Mutating a minibinder against UPF0178 protein 1650

The target is UPF0178 protein 1650 from Syntrophomonadaceae, or possibly one domain of it: MKIIVDADACPVKGIIEEMAAGAGLELIMVSNYHHMIRSNYARVVIVDGSSQSADITIANLTQKGDIIVTQDYGLAALVLAKNAHCIHPQGQIYSLDNIDGLLSQRYVHQKARQAGKRITNPRKRQAQDDIRFKKNLGRLMVEANNN

The starting binder has 92 residues: HSPSLKVLLEPTFILPGGSLKVVSNVELEELKKILIEKAKELAEFMDENYDDDKAMQKKIKEFHLEMKKIAKEMGVPDLRIQLELEFKDENQ

The predicted pose of the binder on its target:
């Protein structure tokens, strides 16, 4: 079991590194060449500038029981279909049961913006987001080990 | 199921404090030779500049853009290249 991070816009890389190193788990961070990601623990995989290349790379690396960290709902659906676990950087655990609702919510928000309505802007990341993420990643690490 | 990246080229270069591995689906032999030469140049740059994240990011970007341009000109616009970097912590 390993942790794979969609690292291009992941605000919790430090938390993931600490938890993976503490558990002795393999950690892979996938990003494009627009950012230099350095880690003393993770294997950093740099792909070309296409977002599709990162998704393909993560899907190919994903095995049953792995934990994927991403905010991309399409990638989440894909890795869940491979019997992996998936968590959003804000701490929400993805499941096949909730992914359709999440995709529908994005569609409604997009339609509201097109009609000129105000919806909740993405808020600044807060300390409770980090606490929620750490708690829920820890839960997934236990569940994946009991696979 | 997304198609797996078929690995056809996988040279590894040793760096001070880590390694660089180049993974690609390249099949055309002339393009393989070019990729190996450019990867060697990249590894030599990294060897001398590994502490300079800004210079490293710039060189990695230039490498990817140059290889994409060469591959397109040679009729291989679907060339994919992954760079795998591992930096070792001396305490581990």

The site centres on a target strand, R43 to V47, flanked by loop residues including Y33, M36, R38 and D48, and by a helix carrying S53, I56 and T57. The binder pairs its second strand with the target strand and lays its second helix against the loops.

All structures and binding effects here come from computation, with no experiment behind them. Each candidate is made from and compared with the parent, the best design so far. Target residues are always marked as such, and the rest belong to the binder.

Would swapping the parent for the L83G variant improve the design?

Prediction: No, a large setback. L83, in the second strand, makes a backbone hydrogen bond with target I46, and with glycine no reliable complex emerges. Glycine can form the same bond, so the likely problem is a more flexible, less well supported strand.

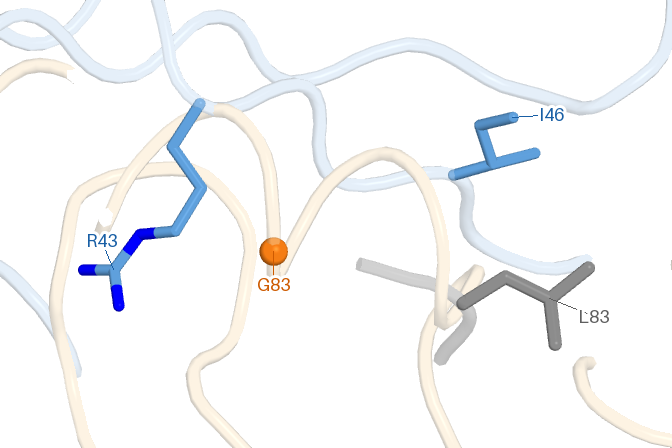
L83G laid onto the parent's pose near target R43 and I46, with the old side chain gray, the new residue orange and the target's residues blue. Here and below, any dashes link polar atoms that lie close in one sampled model; a bond that most other predictions lack is treated as absent in the text.

After the H64F mutation, does predicted binding go down?

Prediction: No, it goes up sharply. Histidine in the second helix touches target Y33 and D48. Phenylalanine keeps both and also reaches target I46 and V47, suggesting that a larger, nonpolar ring fits this partly hydrophobic patch better. Nearby, M56 loses contact with target M36. H64F is carried forward.

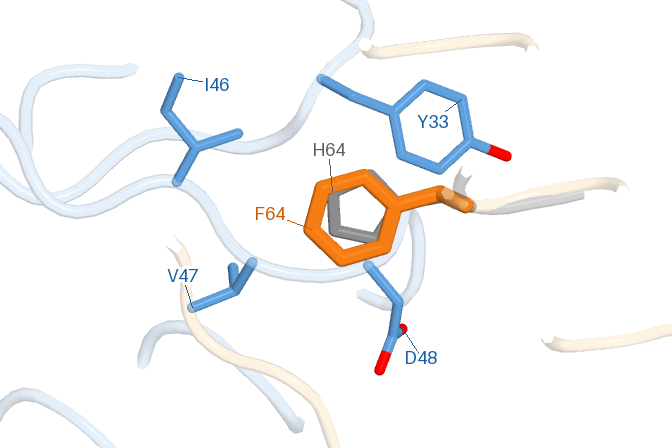
H64F with target Y33, I46, V47 and D48.

Is predicted binding gained or reduced with F64A+L83P+F87L?

Prediction: Greatly reduced, with no dependable binding position. Alanine removes the ring lying against target Y33 and I46, proline lacks the backbone NH used in strand pairing, and leucine replaces a ring resting on target R38. Any of these could be responsible.

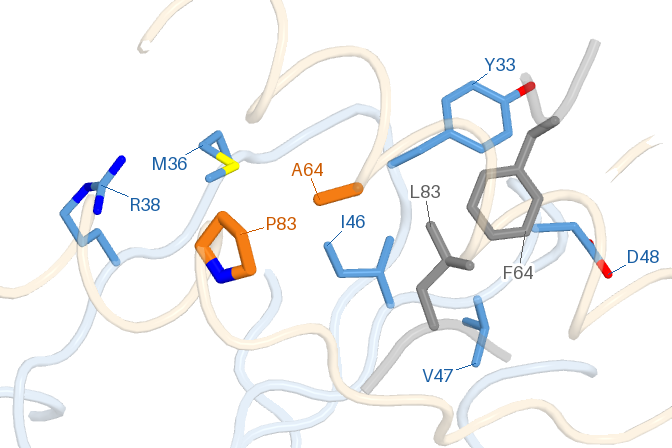
F64A+L83P laid onto the parent's pose near target Y33, M36, R38 and I46.

Would the Q82E variant improve on the parent?

Prediction: No, it is a lateral change. Glutamate keeps this strand position's contact with target V45 and hydrogen bond to target T57. It also packs against that threonine, to which R80 gains a hydrogen bond, but these additions bring no clear benefit.

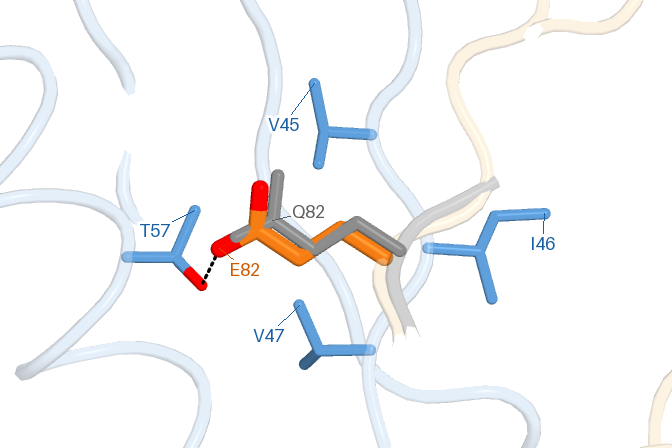
Q82E with target V45, I46, V47 and T57.

Does modelled binding fall after L5K+G17E+Q82E?

Prediction: No, it rises. Positions 5, in the first strand, and 17, in a loop, have no steady target contact before or after. E82 behaves as it does alone, and M56 regains target M36. Since Q82E alone is neutral, the other mutations or the combination probably matter, though the contacts do not show how. All three are carried forward.

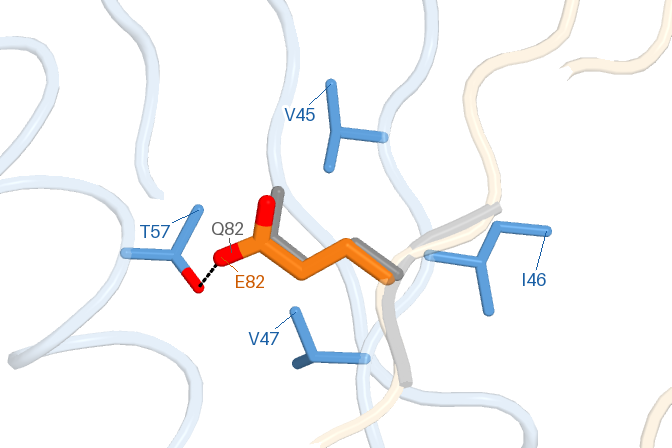
The Q82E part of this candidate, with target V45, I46, V47 and T57.

Is computed binding gained or reduced with L85A?

Prediction: Neither; it is about unchanged. Alanine gives up leucine's packing against target I46 but keeps the backbone hydrogen bond with target V44. Here the strand pairing seems to matter more than the side chain.

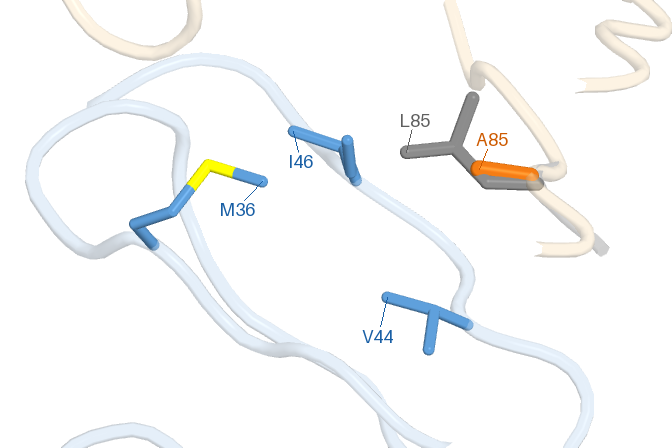
L85A with target M36, V44 and I46.

Would replacing the parent with the F87V variant be an improvement?

Prediction: No, a large setback. F87, far along the second strand, rests against target M36 and R38, while valine makes no lasting contact. A broad ring can cover a methionine and the flank of an arginine, and valine is probably too short to do so.

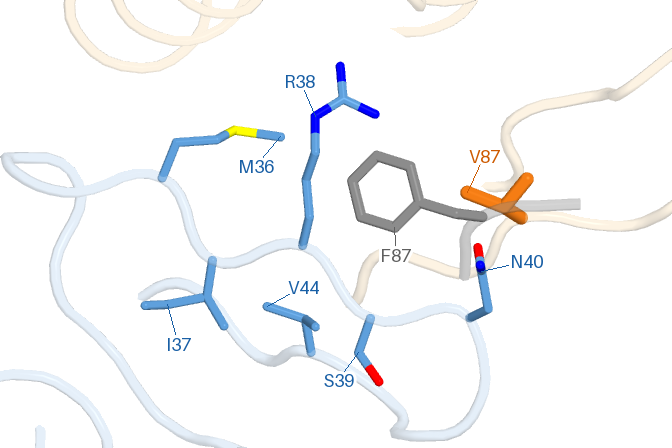
F87V with target M36 through N40 and V44.

After Q57E+R80F+E86K, does predicted binding go down?

Prediction: Yes, it goes down. In the helix, E57 loses glutamine's hydrogen bond to the backbone of target Y33 and its contact with target M36. In the strand, F80 touches target S53 and I56 but cannot hydrogen bond to target T57. K86 loses target R43, perhaps through charge repulsion. The three effects cannot be separated.

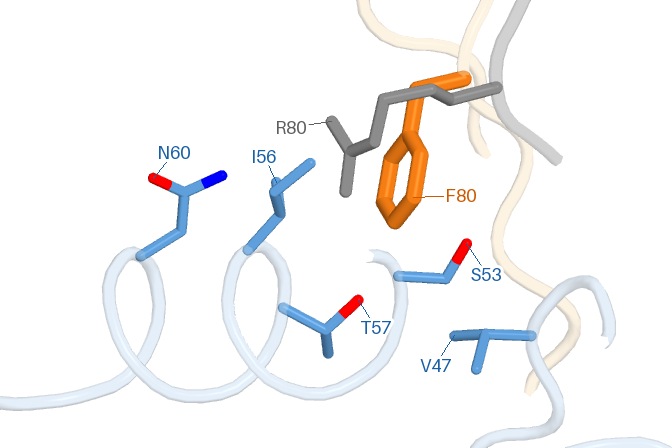
R80F with target V47, S53, I56, T57 and N60.

Does I81M strengthen or weaken predicted binding?

Prediction: Neither; it stays about the same. Both isoleucine and methionine only graze target I46, V47 and D48, so this strand position appears to accept either hydrophobic side chain.

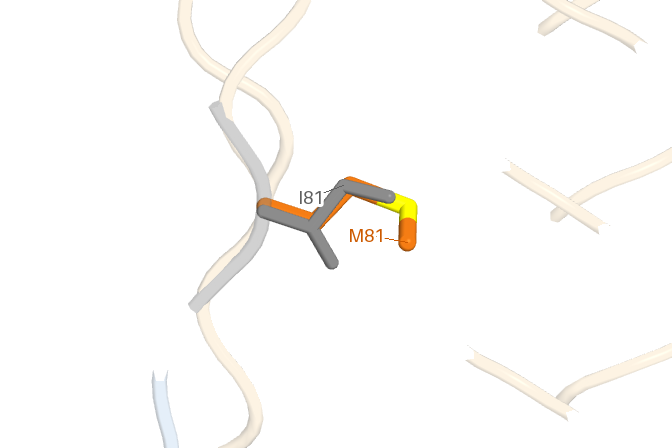
I81M, with no target residue close enough to be drawn.

Would trading the parent for D53N+F64K+I81K improve the design?

Prediction: No, a large setback, and the binder finds no convincing placement. Asparagine removes the charge behind D53's salt bridge with target R38. One lysine replaces the ring against target Y33 and I46, and the other replaces a hydrophobic strand residue. Burying charge is plausibly costly, but no single mutation can be blamed.

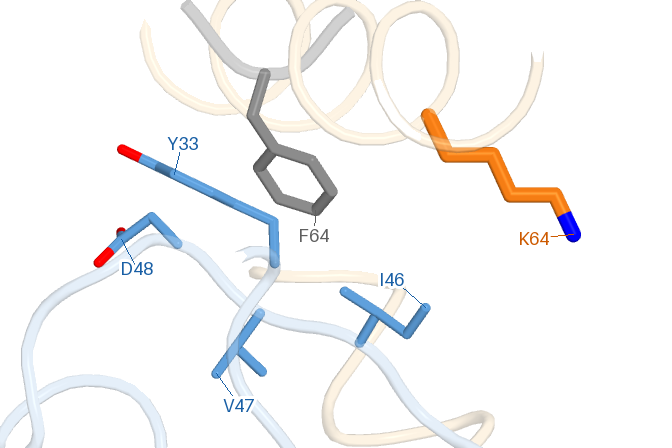
F64K laid onto the parent's pose near target Y33, I46, V47 and D48.

Does modelled binding drop with D53E+R80Y+L83V?

Prediction: Yes, it drops steeply. E53 keeps the salt bridge with target R38 but leaves target M36. Y80 retains target I56 and T57 and adds target S53, while V83 keeps the backbone bond with target I46. With so much preserved, the contacts do not explain the size of the loss.

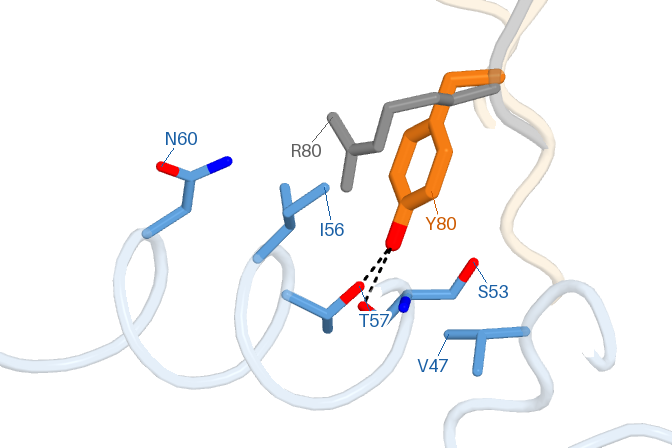
R80Y with target V47, S53, I56, T57 and N60.

Is predicted binding gained or reduced with K61R+E84D+L85F?

Prediction: Reduced. R61 in the helix still lies against target Y33, and D84 in the strand still forms a salt bridge with target R43. F85 keeps leucine's contacts and adds packing against target V44. The cause is unclear, and an extra contact evidently does not guarantee a better design.

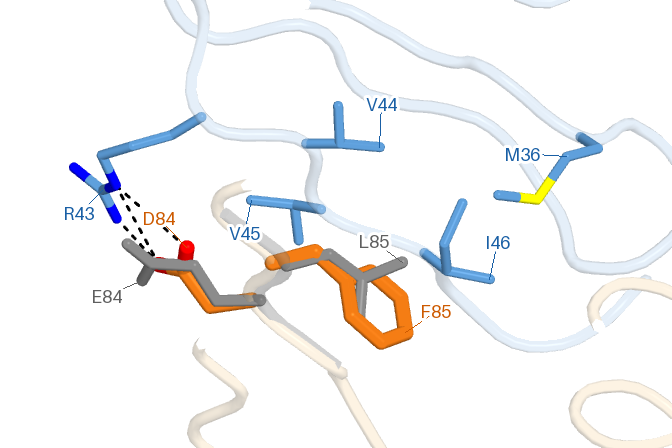
E84D+L85F with target M36 and R43 through I46.

Would the M56R variant make a better design than the parent?

Prediction: No, a setback. M56 in the second helix sits against target M36. Arginine gives up that nonpolar contact and brings a positive charge close to target R38, which probably repels it. F87 also loses its contact with target M36.

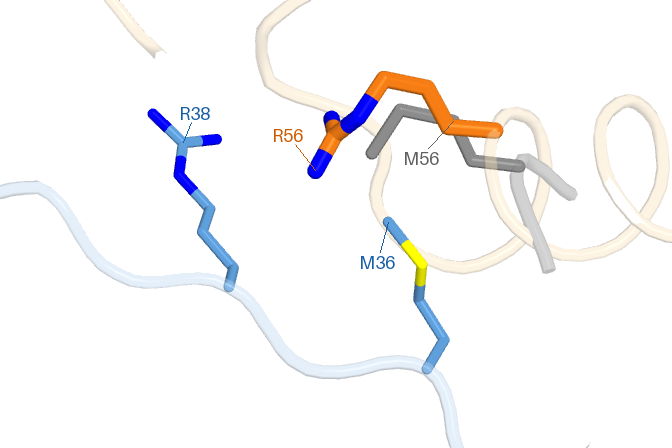
M56R with target M36 and R38.

After L83T, does computed binding go down?

Prediction: Yes, it goes down. The backbone bond with target I46 survives, but E82 shifts its packing from target T57 to target V47, and E86 loses target R43. Together with the glycine result, this suggests that leucine's hydrophobic bulk helps hold the strand in position.

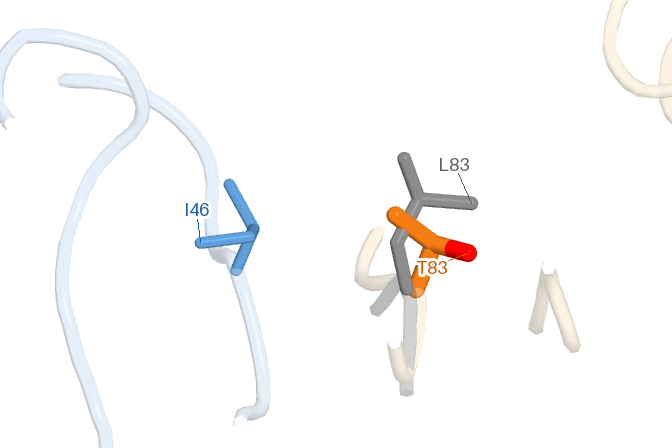
L83T with target I46.

Does F87H raise or lower predicted binding?

Prediction: It lowers it. Histidine loses phenylalanine's packing against target M36 and R38 and only brushes target S39 and N40. Neither a small hydrophobic side chain nor a polar ring substitutes, so both size and nonpolar character seem to count.

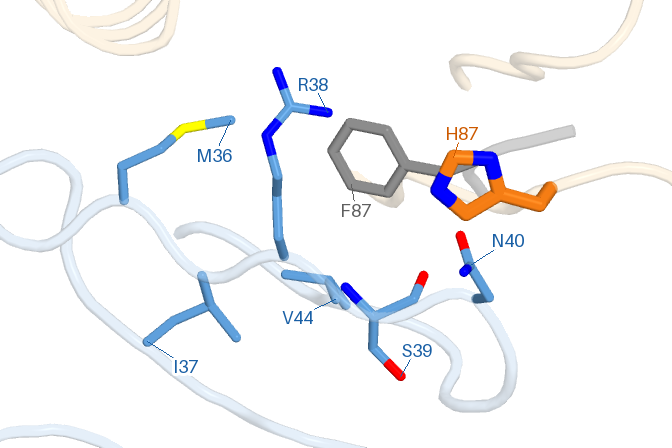
F87H with target M36 through N40 and V44.

Would swapping the parent for M46F+E82D+Q92F help?

Prediction: No, a setback. M46 in the first helix and Q92 at the chain's end only skim target M36 and N40, respectively, and neither phenylalanine holds a contact. The shorter D82 keeps target V45 and the hydrogen bond to target T57, but no longer packs against that threonine. Which change matters is unresolved.

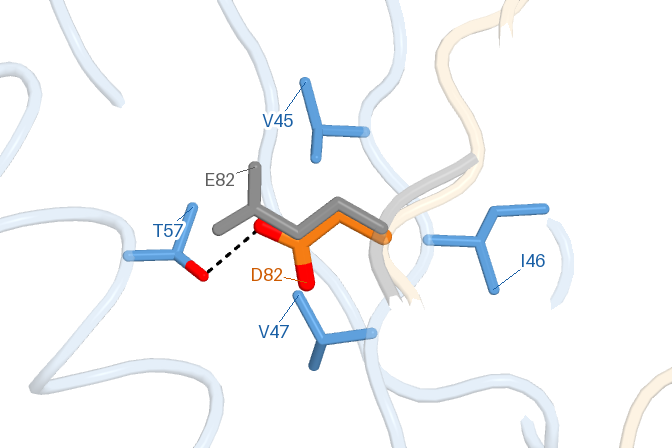
E82D with target V45, I46, V47 and T57.

Does predicted binding decline after K68M?

Prediction: No, it stays about level. K68 in the second helix forms a salt bridge with target D48, and methionine makes no steady contact. The bridge apparently contributes little, as is common for charge pairs exposed to water.

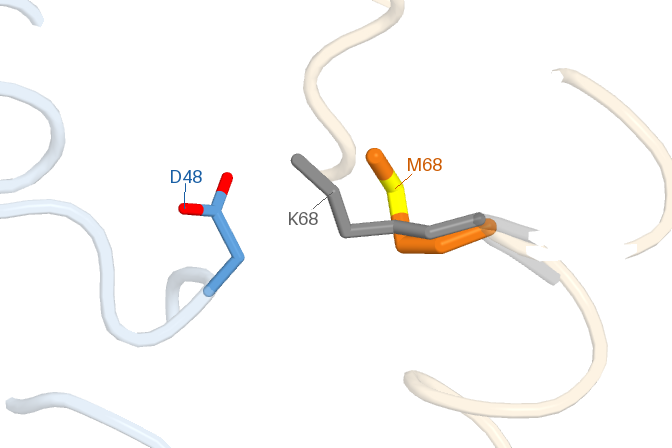
K68M with target D48.

Is modelled binding gained or reduced with E84T?

Prediction: Gained. Glutamate's salt bridge with target R43 gives way to threonine packing against target R43 and V45. Threonine's branched side chain suits a strand, so a steadier backbone and closer packing may outweigh the lost charge pair. E84T is carried forward.

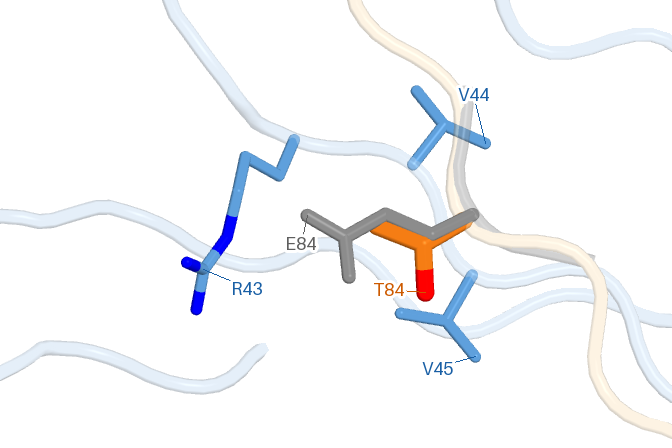
E84T with target R43, V44 and V45.

Would exchanging the parent for the R80N variant improve the design?

Prediction: No, a setback. R80 reaches from the strand to the target helix, lying against target I56 and hydrogen bonding to target T57 and the backbone of target S53. Asparagine makes only glancing contact with target D48 and S53, probably because it is too short to span the gap.

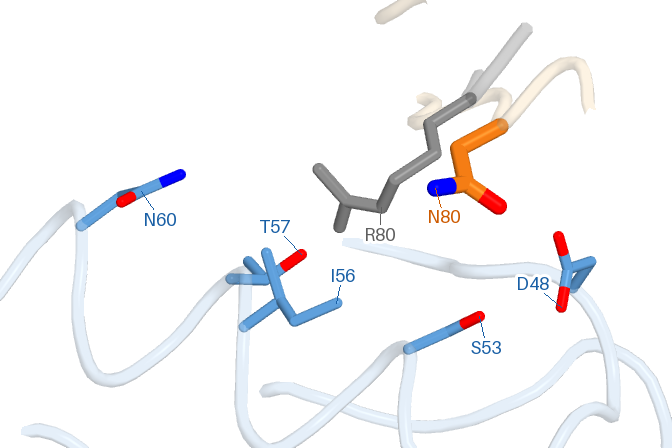
R80N with target D48, S53, I56, T57 and N60.

The best design overall carries L5K+G17E+H64F+Q82E+E84T. It is predicted to be far better than the start, and its interface is modelled with confidence.

Its sequence is: HSPSKKVLLEPTFILPEGSLKVVSNVELEELKKILIEKAKELAEFMDENYDDDKAMQKKIKEFFLEMKKIAKEMGVPDLRIELTLEFKDENQ

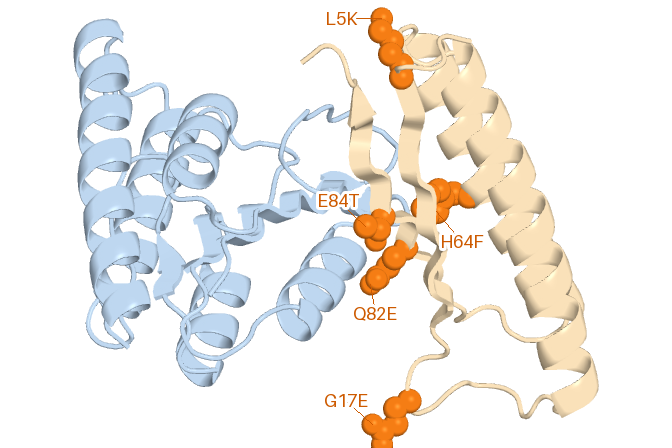
The whole final complex, with the target pale blue, the binder pale orange and the side chains that differ from the start as orange spheres.

The predictions favor a binder that pairs its backbone at positions 83 and 85 with target I46 and V44, supported by two aromatic contacts: F64 against target Y33 and I46 through D48, and F87 against target M36 and R38. Along the strand, they prefer leucine at 83, threonine over glutamate at 84, and the long reach of arginine at 80. In the helix, they favor nonpolar M56 beside target M36. The best design also keeps D53 paired with target R38 and Q57 bonded to the target loop, although neither is tested alone.

There appears to be room for methionine at 68 or 81, glutamine or glutamate at 82, and alanine at 85. The predictions argue against small or polar replacements at 83 and 87, a short side chain at 80, and positive charge at 56 next to target R38.